# Reading a Binder Against YcfL, One Change at a Time

Our target was YcfL, an outer membrane lipoprotein from Dickeya.

Target sequence: MRLFALSLIGLMLAGCSKTASLAINPAQTRVLDASVVAAGITVSEPAWRSTPTGQQVSARIHNASAHPVTVSCRFYWYDQQGLEVMPVSPVQTVVVPAYAEVDVTASRVAPSARQVRLYLFL

Starting binder, 92 residues: EKLTKEKVKEIVEEELKKIDPSLKVEGAEMNEIYPNIIFKFSKDDYSIIRKNGIKLLKNILKRLKEVDPDFDYGIYFFVGNRPLFPPFQLKQ

Modelled complex:
Amino acid sequence: MRLFALSLIGLMLAGCSKTASLAINPAQTRVLDASVVAAGITVSEPAWRSTPTGQQVSARIHNASAHPVTVSCRFYWYDQQGLEVMPVSPVQTVVVPAYAEVDVTASRVAPSARQVRLYLFL
Amino acid sequence: EKLTKEKVKEIVEEELKKIDPSLKVEGAEMNEIYPNIIFKFSKDDYSIIRKNGIKLLKNILKRLKEVDPDFDYGIYFFVGNRPLFPPFQLKQ
């Protein structure tokens, strides 16, 4: 006898995650245009730190190529619900020497900023 | 079979049309090294995407995980070169 009813229940349970909640993905903190990656640029995960003037984040940009690369970046801030927190951090433009690293930092823009994402572009 | 950029874009556009048939993705870009998919929208769509984006992303993620349970790309909605939301995940 075919276990059709059990298979249907199993398939519906596997395909029905209607009770699943939505959460911010903490592991995906960096977004790079494809051109940045193609130029040999990578970046570390942004790290939070306390300073005497408040909270800031830092990340390290690495250039694996034999040529200096000028990279632009921007930190974007969000609250615990994932809504953007203003003001926006300014664009930073840095020259990363061949085979070298440059650190970029930004100060937390407001107390409600609980999440940060770093965008790199050329 | 793994999800392709084209299949993800198809699902995203179907969900967008449920909100407003005039919504269109102006560009899409996939990065496998920093696993993310960027969907770009017109600046004129800021209010619609900001208002509906979390609900859209939840529905999109549900559909993508039905096709590929191991899907782990961050999905970004960019409006005027701003990513309006961080990537989300479904918590089980």
């Amino acid at each position: 006898m075919r276990l059709f009813a059990l298979s249907l229940i199993g398939l519906m349970l596997a395909g029905c995650s209607k009770t699943a909640s939505l959460a911010i993905n903490p592991a995906q903190t960096r977004v790079l245009d494809a051109s940045v990656v193609a130029a040999g640029i990578t970046v570390s995960e942004p790290a939070w730190r306390s300073t005497p003037t408040g909270q800031q984040v830092s990340a390290r940009i690495h250039n694996a190529s034999a040529h200096p690369v000028t990279v632009s970046c921007r930190f974007y801030w969000y609250d615990q619900q994932g809504l953007e927190v203003m003001p926006v951090s300014p664009v930073q433009t840095v020259v990363v020497p061949a085979y070298a690293e440059v650190d970029v930092t930004a100060s937390r823009v407001a107390p409600s900023a609980r999440q940060v994402r770093l965008y790199l572009f050329l | 079979e793994k999800l392709t950029k084209e299949k993800v874009k198809e699902i995203v556009e179907e969900e967008l049309k449920k909100i407003d048939p005039s919504l269109k993705v102006e560009g899409a870009e996939m990065n496998e090294i920093y696993p993310n998919i960027i969907f770009k929208f017109s600046k004129d769509d800021y209010s619609i995407i900001r208002k509906n984006g979390i609900k859209l992303l939840k529905n999109i993620l549900k559909r993508l995980k039905e096709v590929d349970p191991d899907f782990d790309y961050g999905i970004y909605f960019f409006v005027g070169n701003r990513p309006l939301f961080p990537p989300f995940q479904l918590k089980q």

Every structure and every effect on binding described here was computed, judged by how a structure prediction model rated the interface, and none of it was measured in a laboratory.

## 1. Y76F

We began with a single change on the binder's third strand. Y76 of the binder lay against V31, a strand residue of the target, and Y76F removed only the hydroxyl from its ring. Against the running best, here the starting design, this variant was predicted to impair binding severely, so the starting design stayed. F76 still rested on target V31, while the binder's P86 lost its contact with target R117. The contacts do not really explain so large a drop; the missing hydroxyl, a polar group, is the only chemical difference.

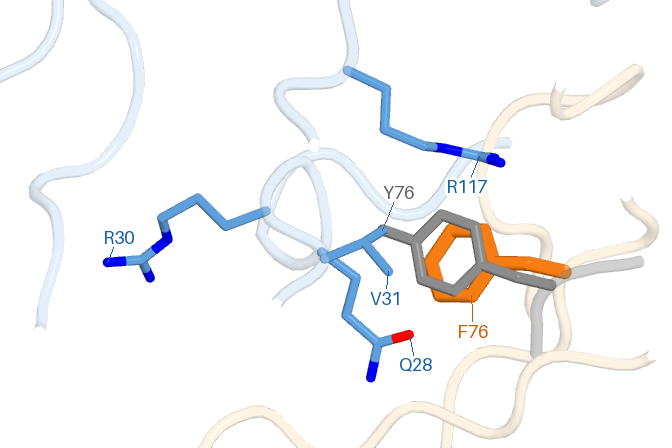
Close-up of Y76F, with the old side chain in gray, the new one in orange, and target residues Q28, R30, V31 and R117 in blue. Each close-up shows one of several predicted models, with close polar atoms joined by dashes; the text counts only contacts that most of the models share.

## 2. P86F and F88Y

This variant joined two changes near the binder's C-terminus. P86, in a loop, touched target residues I24, Y78, G82 and R117. F88, on the fourth strand, lay over target L22, A23 and I24. P86F brought in a large aromatic ring, and F88Y added a hydroxyl. Predicted affinity decreased sharply, and the running best was kept. F86 held on to I24, Y78 and G82 but exchanged R117 for Q115, while the Y88 side chain gained a hydrogen bond to the backbone of target Q81. More contacts did not mean a better prediction. Perhaps the bulky ring fitted poorly where proline had been, but the pair cannot be separated here.

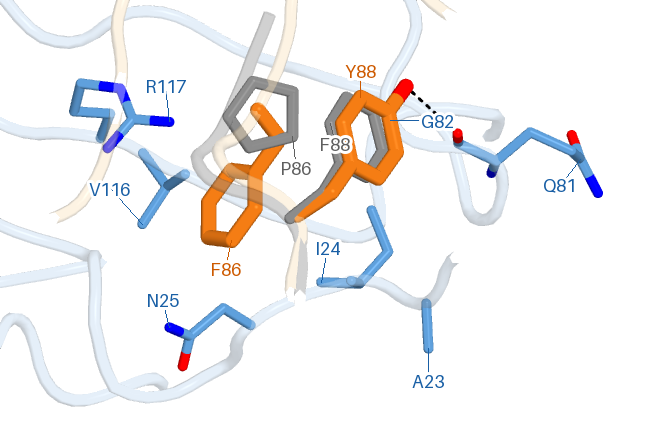
Close-up of P86F and F88Y, with target residues A23, I24, N25, Q81, G82, V116 and R117.

## 3. N81E and F88Y

F88Y came back, now beside N81E. N81 sat in the loop after the third strand, where its backbone hydrogen-bonded to target Y76. F88 still covered target L22, A23 and I24. The variant was predicted to diminish binding by a wide margin, and it was set aside. The model could not place either new side chain with confidence, so there are no contacts to interpret. N81E did put a negative charge into the loop, but whether that caused the loss is open.

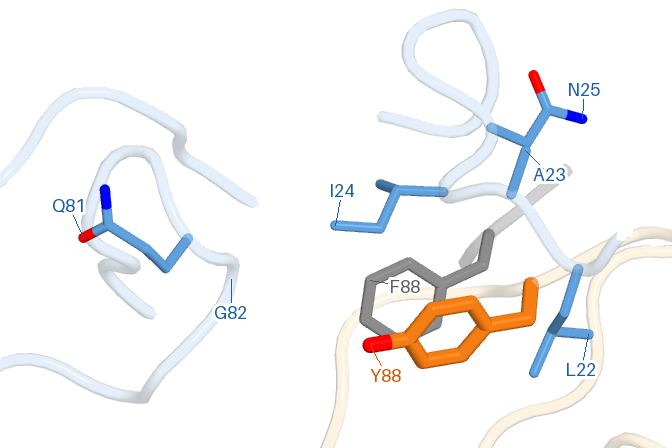
Close-up of F88Y, with target residues L22, A23, I24, N25, Q81 and G82.

## 4. Y34E and L84W

Y34 sat in a binder loop, its ring against target R30, L32, V37 and T42 and its side chain hydrogen-bonded to the backbone of target V43. L84, in another loop, made only slight contact with target Y78, G82 and E84. The changes were Y34E and L84W. Binding was expected to suffer greatly, and the running best stood. Neither new residue was confidently placed. A likely reason is that glutamate, charged and without a ring, could not replace the tyrosine beside L32 and V37, though L84W may have contributed.

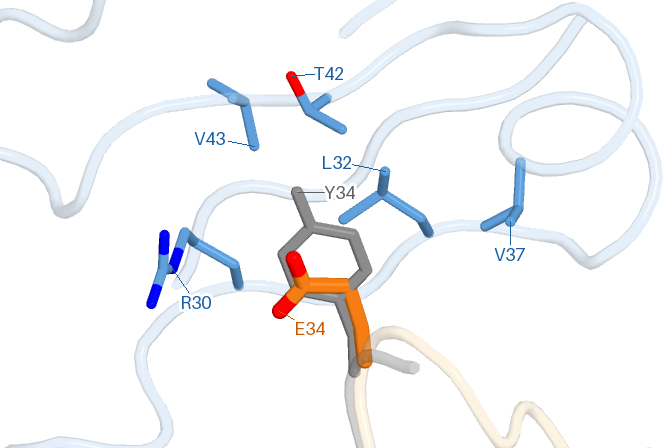
Close-up of Y34E, with target residues R30, L32, V37, T42 and V43.

## 5. P83M and F88Y

F88Y appeared once more, this time with P83M. P83, in the loop before the fourth strand, touched target Y76 and hydrogen-bonded through its backbone to target Y78. F88 had its usual place over L22, A23 and I24. This variant was predicted to improve binding, and both changes were carried forward. M83 kept the backbone bond and reached target V31 and R117 as well as Y76; Y88 covered the same three residues as before. Methionine's longer, flexible, nonpolar side chain plausibly suited that surface, but F88Y came along with it and earns no separate credit.

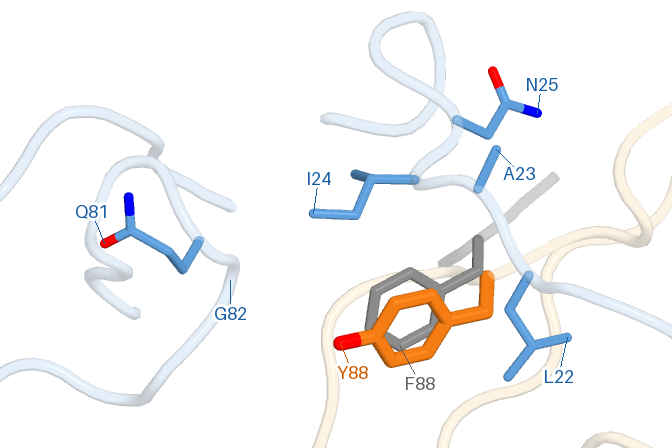
Close-up of F88Y, with target residues L22, A23, I24, N25, Q81 and G82.

## 6. I38V and G74L

With M83 and Y88 in place, we turned to the binder's second strand. I38 lay against target V31 and Y119, while G74, on the third strand, only brushed target Q28. The variant combined I38V with G74L. It was expected to reduce affinity markedly, and the running best did not move. L74 now leaned on Q28, but V38 had no lasting contact with the target, and the binder's E29 lost its hydrogen bond to the backbone of A34. Valine is shorter than isoleucine, which may be why it fell short, though G74L could also have disturbed the strand.

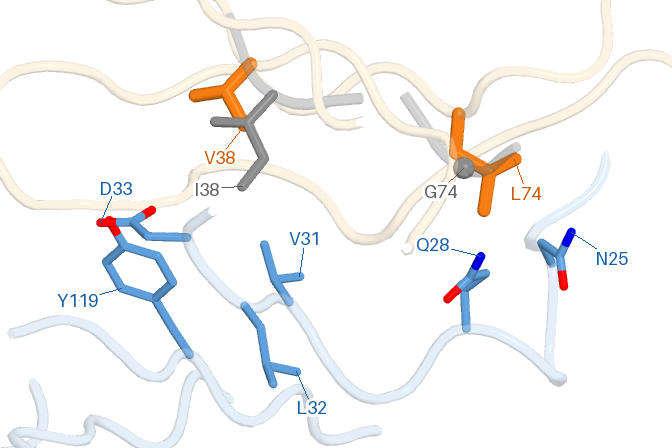
Close-up of I38V and G74L, with target residues N25, Q28, V31, L32, D33 and Y119.

## 7. P35I and Q89E

P35, a loop residue, hydrogen-bonded through its backbone to target Q28. Q89, on the fourth strand, paired backbone to backbone with target A23 and lay against N25. The changes were P35I and Q89E. Predicted affinity hardly changed, so the running best was retained. I35 lost the bond to Q28, while E89 kept its strand pairing and added a side-chain hydrogen bond to N25. One polar contact went and another came, which may be why the result was level.

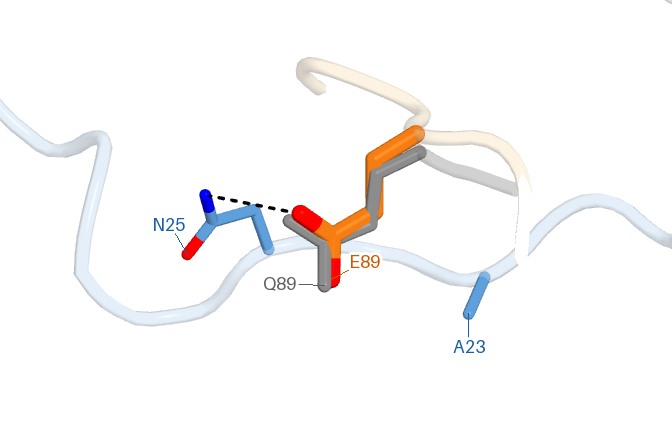
Close-up of Q89E, with target residues A23 and N25.

## 8. I38M and K91R

I38 returned, still against target V31 and Y119, now changed to methionine. The partner change was K91R on the fourth strand, where K91 paired backbone to backbone with target S21 and touched S21 and A23. The variant was predicted to impair binding badly, and it was dropped. M38 kept Y119 but lost V31, while R91 preserved the strand pairing and the contact with A23. Losing the V31 contact is a reasonable suspect, since methionine lacks isoleucine's branched shape, but K91R cannot be cleared.

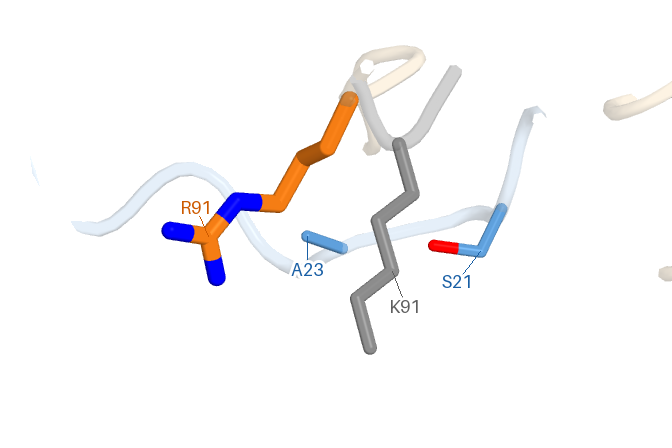
Close-up of K91R, with target residues S21 and A23.

## 9. N81W and L84R

In the running best, N81's backbone hydrogen-bonded to target R74 and Y76, and L84 only grazed Y78 and E84. This variant carried N81W and L84R. Its predicted affinity fell steeply, and we kept what we had. R84 formed a salt bridge with target E84, as opposite charges can, yet that did not rescue the design. W81 kept the backbone bond to Y76 but lost the one to R74. Tryptophan's bulk may have strained the loop, but this is only an inference.

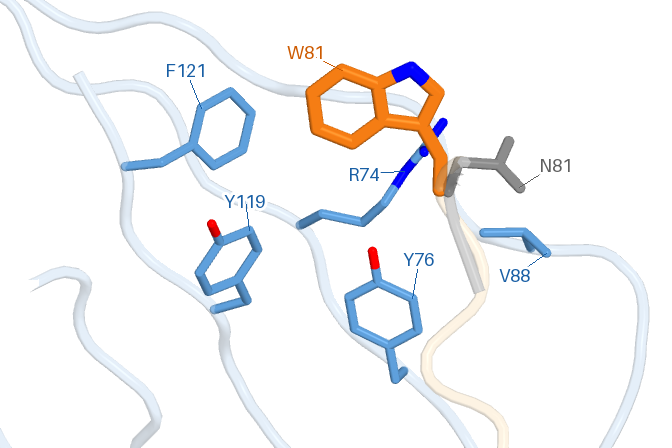
Close-up of N81W, with target residues R74, Y76, V88, Y119 and F121.

## 10. E29Q and Y34G

E29, on the first strand, made a side-chain hydrogen bond to the backbone of target A34 while sitting close to D33, which carries the same negative charge. Y34 still rested on R30, L32, V37 and T42 and bonded to the backbone of V43. The changes were E29Q and Y34G. Together they were predicted to diminish binding drastically, and the running best remained. Q29 bonded to D33 instead of A34, and G34 merely brushed Q28. As with Y34E, the ring had gone, and glycine has no side chain to fill its place. That is the likelier cause, though E29Q was not tested alone.

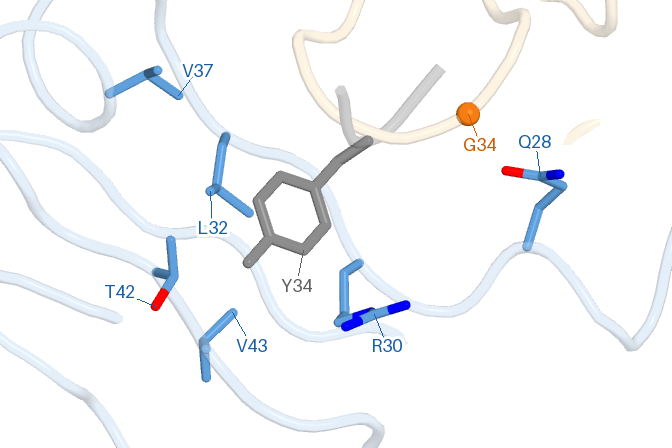
Close-up of Y34G, with target residues Q28, R30, L32, V37, T42 and V43.

## 11. Y76F

Here was the first change again, on its own, in the newer background. The binder's Y76 now hydrogen-bonded through its side chain to target Q28 as well as touching V31. Once more the variant was expected to reduce affinity severely, and it was not adopted. F76 touched both Q28 and V31 but had no hydroxyl with which to hold the hydrogen bond. That loss may have counted, although no such bond was seen in the starting design, where the same change also did badly.

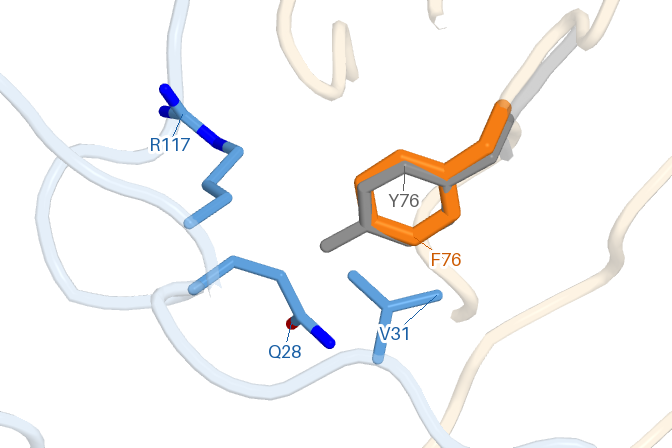
Close-up of Y76F, with target residues Q28, V31 and R117.

## 12. P87G

P87 sat in the loop leading into the fourth strand, paired backbone to backbone with target N25 and touching Q28 and R117. P87G, made alone, took away the whole ring. The variant was predicted to boost binding, and G87 joined the running best. G87 itself made only faint contact with A23, I24 and N25, while its neighbor P86 regained R117. The contacts do not account for the gain; glycine's greater backbone freedom may have let the loop settle better.

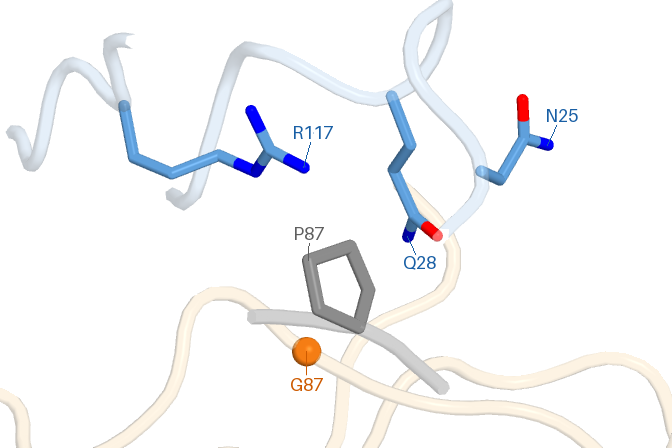
Close-up of P87G, with target residues N25, Q28 and R117.

## 13. I38L

I38, now listed against target V31 only, was changed by itself to leucine. Predicted affinity stayed about where it was, so isoleucine was kept. L38 touched both V31 and Y119. Leucine is the same size as isoleucine and equally nonpolar, which fits the even result.

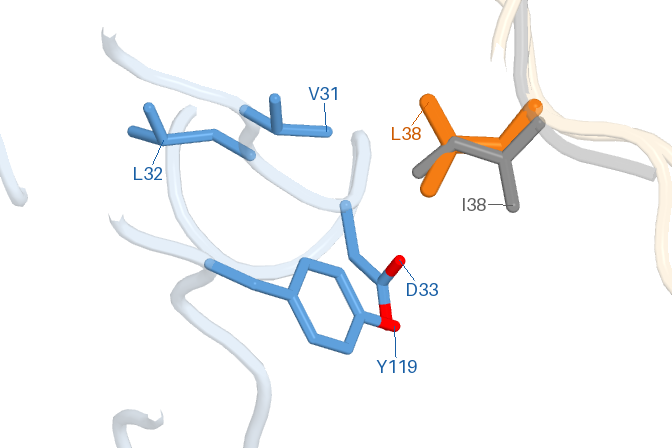
Close-up of I38L, with target residues V31, L32, D33 and Y119.

## 14. M83K and P86V

M83 covered target V31, Y76 and R117, with a backbone hydrogen bond to Y78. P86 touched I24, Y78, G82 and R117, and its backbone bonded to R117. The variant made M83K and P86V together. It was predicted to impair binding heavily, and the running best held. Neither new side chain was confidently placed. Lysine would bring a positive charge toward R117, which is also positive, so repulsion is a plausible part of the story, but P86V shares the uncertainty.

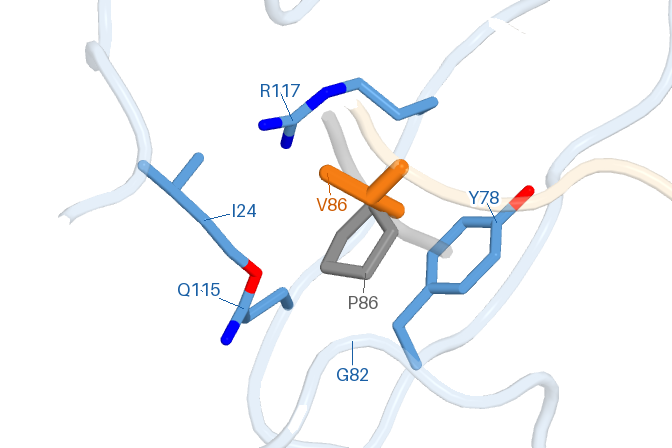
Close-up of P86V, with target residues I24, Y78, G82, Q115 and R117.

## 15. K62N and K91Y

K62, on the binder's second helix, had no lasting contact with the target. K91 paired backbone to backbone with target S21 and touched A23. The changes were K62N and K91Y. Binding was predicted to be essentially unchanged, and neither was carried forward. N62 just reached A20, and Y91 kept both of lysine's contacts. The strand pairing comes from the backbone, which may be why the side chain could be swapped.

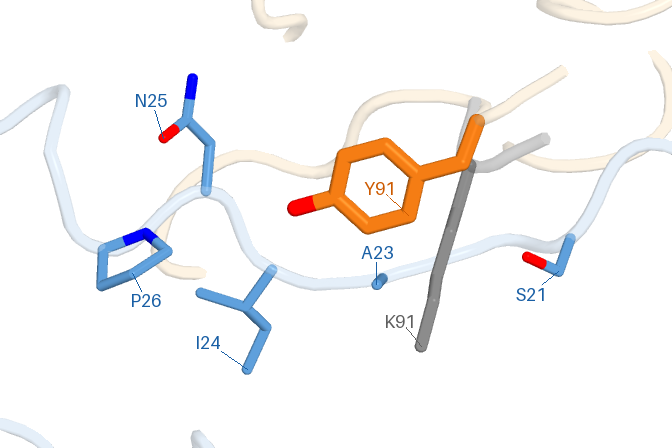
Close-up of K91Y, with target residues S21, A23, I24, N25 and P26.

## 16. Y76F and Q89L

Y76F came up a third time, now with G87 in the background and Q89L beside it. The binder's Y76 lay against target V31; Q89 paired with A23 and touched N25. This variant was predicted to improve binding, and both changes entered the running best. F76 touched Q28 and V31, and L89 kept every contact of the glutamine. So little changed that the contacts do not explain the gain. Y76F had done badly alone on earlier backgrounds, so either Q89L or the new background may have mattered.

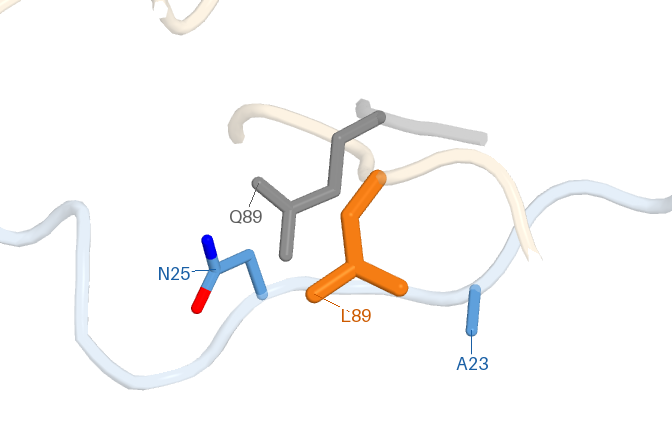
Close-up of Q89L, with target residues A23 and N25.

## 17. L89Y and Q92Y

L89 paired with target A23 and touched N25, while Q92, at the binder's C-terminus, only skimmed K18. The changes were L89Y and Q92Y. Predicted affinity was roughly level, and the running best was left alone. Y89 spread onto A23, I24 and N25, and Y92 reached A20, but the binder's L90 lost its own contact with A20. That exchange may explain why the larger rings brought no net gain.

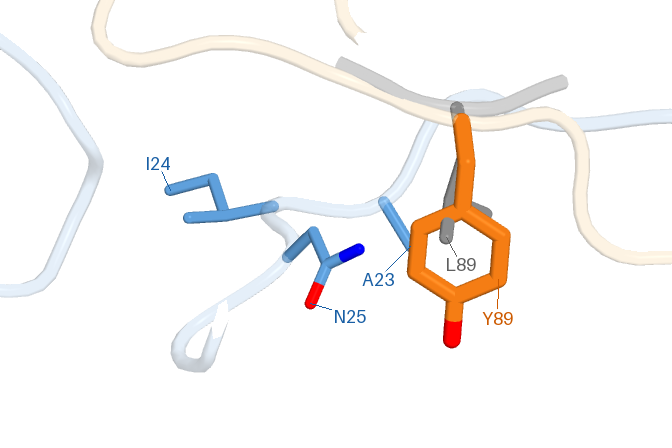
Close-up of L89Y, with target residues A23, I24 and N25.

## 18. E29V and F76N

E29 still bonded to the backbone of target A34 and crowded D33, and F76 rested on Q28 and V31. The variant paired E29V with F76N. It was expected to reduce affinity, plainly but less drastically than many others, and was rejected. V29 kept A34 but could not hydrogen-bond through its side chain. N76 bonded to Q28 and still touched V31. Removing the like charge near D33 brought no visible benefit; the lost bond to A34 may have cost more, though F76N clouds the reading.

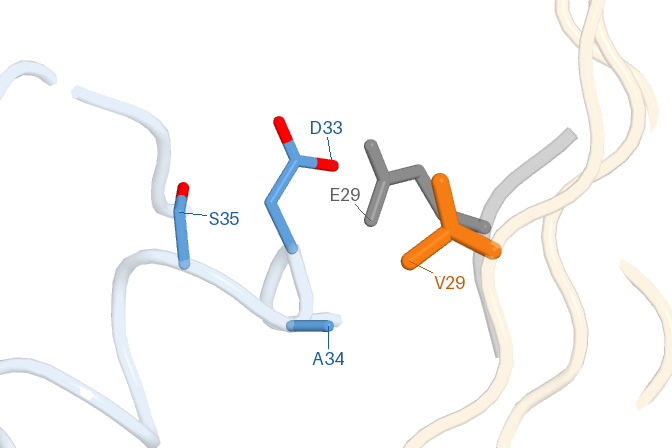
Close-up of E29V, with target residues D33, A34 and S35.

## 19. R82N and P86V

The binder's R82 formed a salt bridge with target E84 and lay against M86. P86 held its place among I24, Y78, G82 and R117. The changes were R82N and P86V. The variant was predicted to weaken binding greatly, and the running best was unchanged. The whole binder shifted on the target. N82 had only faint contacts, and V86 kept R117 but lost I24, Y78 and G82. Uncharged asparagine cannot form the salt bridge, a likely part of the loss, with P86V as the other suspect.

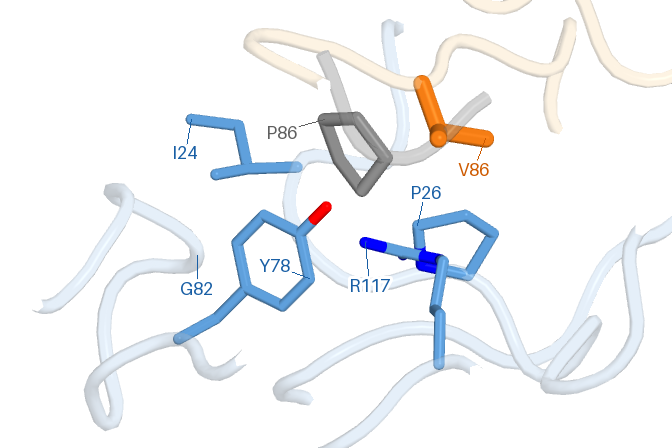
Close-up of P86V, with target residues I24, P26, Y78, G82 and R117.

That left the variant from trial 16 as the overall best. It differed from the start by Y76F, P83M, P87G, F88Y and Q89L, and was predicted to bind far better than the starting design.

Final binder: EKLTKEKVKEIVEEELKKIDPSLKVEGAEMNEIYPNIIFKFSKDDYSIIRKNGIKLLKNILKRLKEVDPDFDYGIFFFVGNRMLFPGYLLKQ

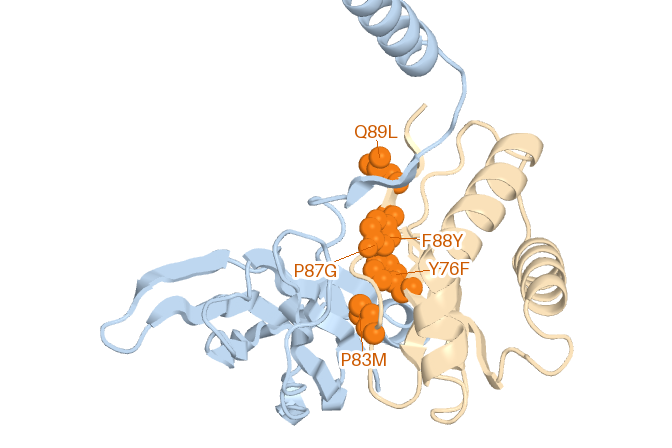
The whole final complex, with the target in pale blue, the binder in pale orange, and the side chains that differ from the start as orange spheres.

## What this target wants from a binder

The predictions favored a binder that laid its fourth strand along target residues S21 to N25 and closed nonpolar side chains around V31. At position 34 they favored tyrosine, resting on L32 and V37 and bonded to V43; glutamate and glycine both came with large losses, though each had a partner change. Position 38 wanted a nonpolar side chain of the right shape: isoleucine and leucine were equivalent, while valine and methionine appeared only in variants that did badly.

In the loop before the fourth strand, methionine at 83 looked suited to V31, Y76 and R117, and lysine there is best avoided. Proline at 86 looks worth keeping, since every variant that replaced it fell far behind, always with a second change present. Glycine at 87 is the clearest gain, because it was tested alone. R82 probably earns its place through target E84, but a new salt bridge to that same residue from position 84 did not save its variant.

On the fourth strand, the backbone pairing seems to matter more than the exact side chain. Position 89 accepted several residues, and 91 accepted tyrosine. Tyrosine at 88 worked only beside P83M, and its own effect was never isolated. Position 76 depends on context: phenylalanine did badly alone in two earlier backgrounds, yet was part of a later gain. E29 is worth keeping for its bond to A34 despite its closeness to D33, though with some doubt, as it was never changed alone.

The broader lesson is that added contacts did not reliably bring a better prediction. Here the predictions favored keeping the side chains that already fitted, and retesting a change once its surroundings had changed.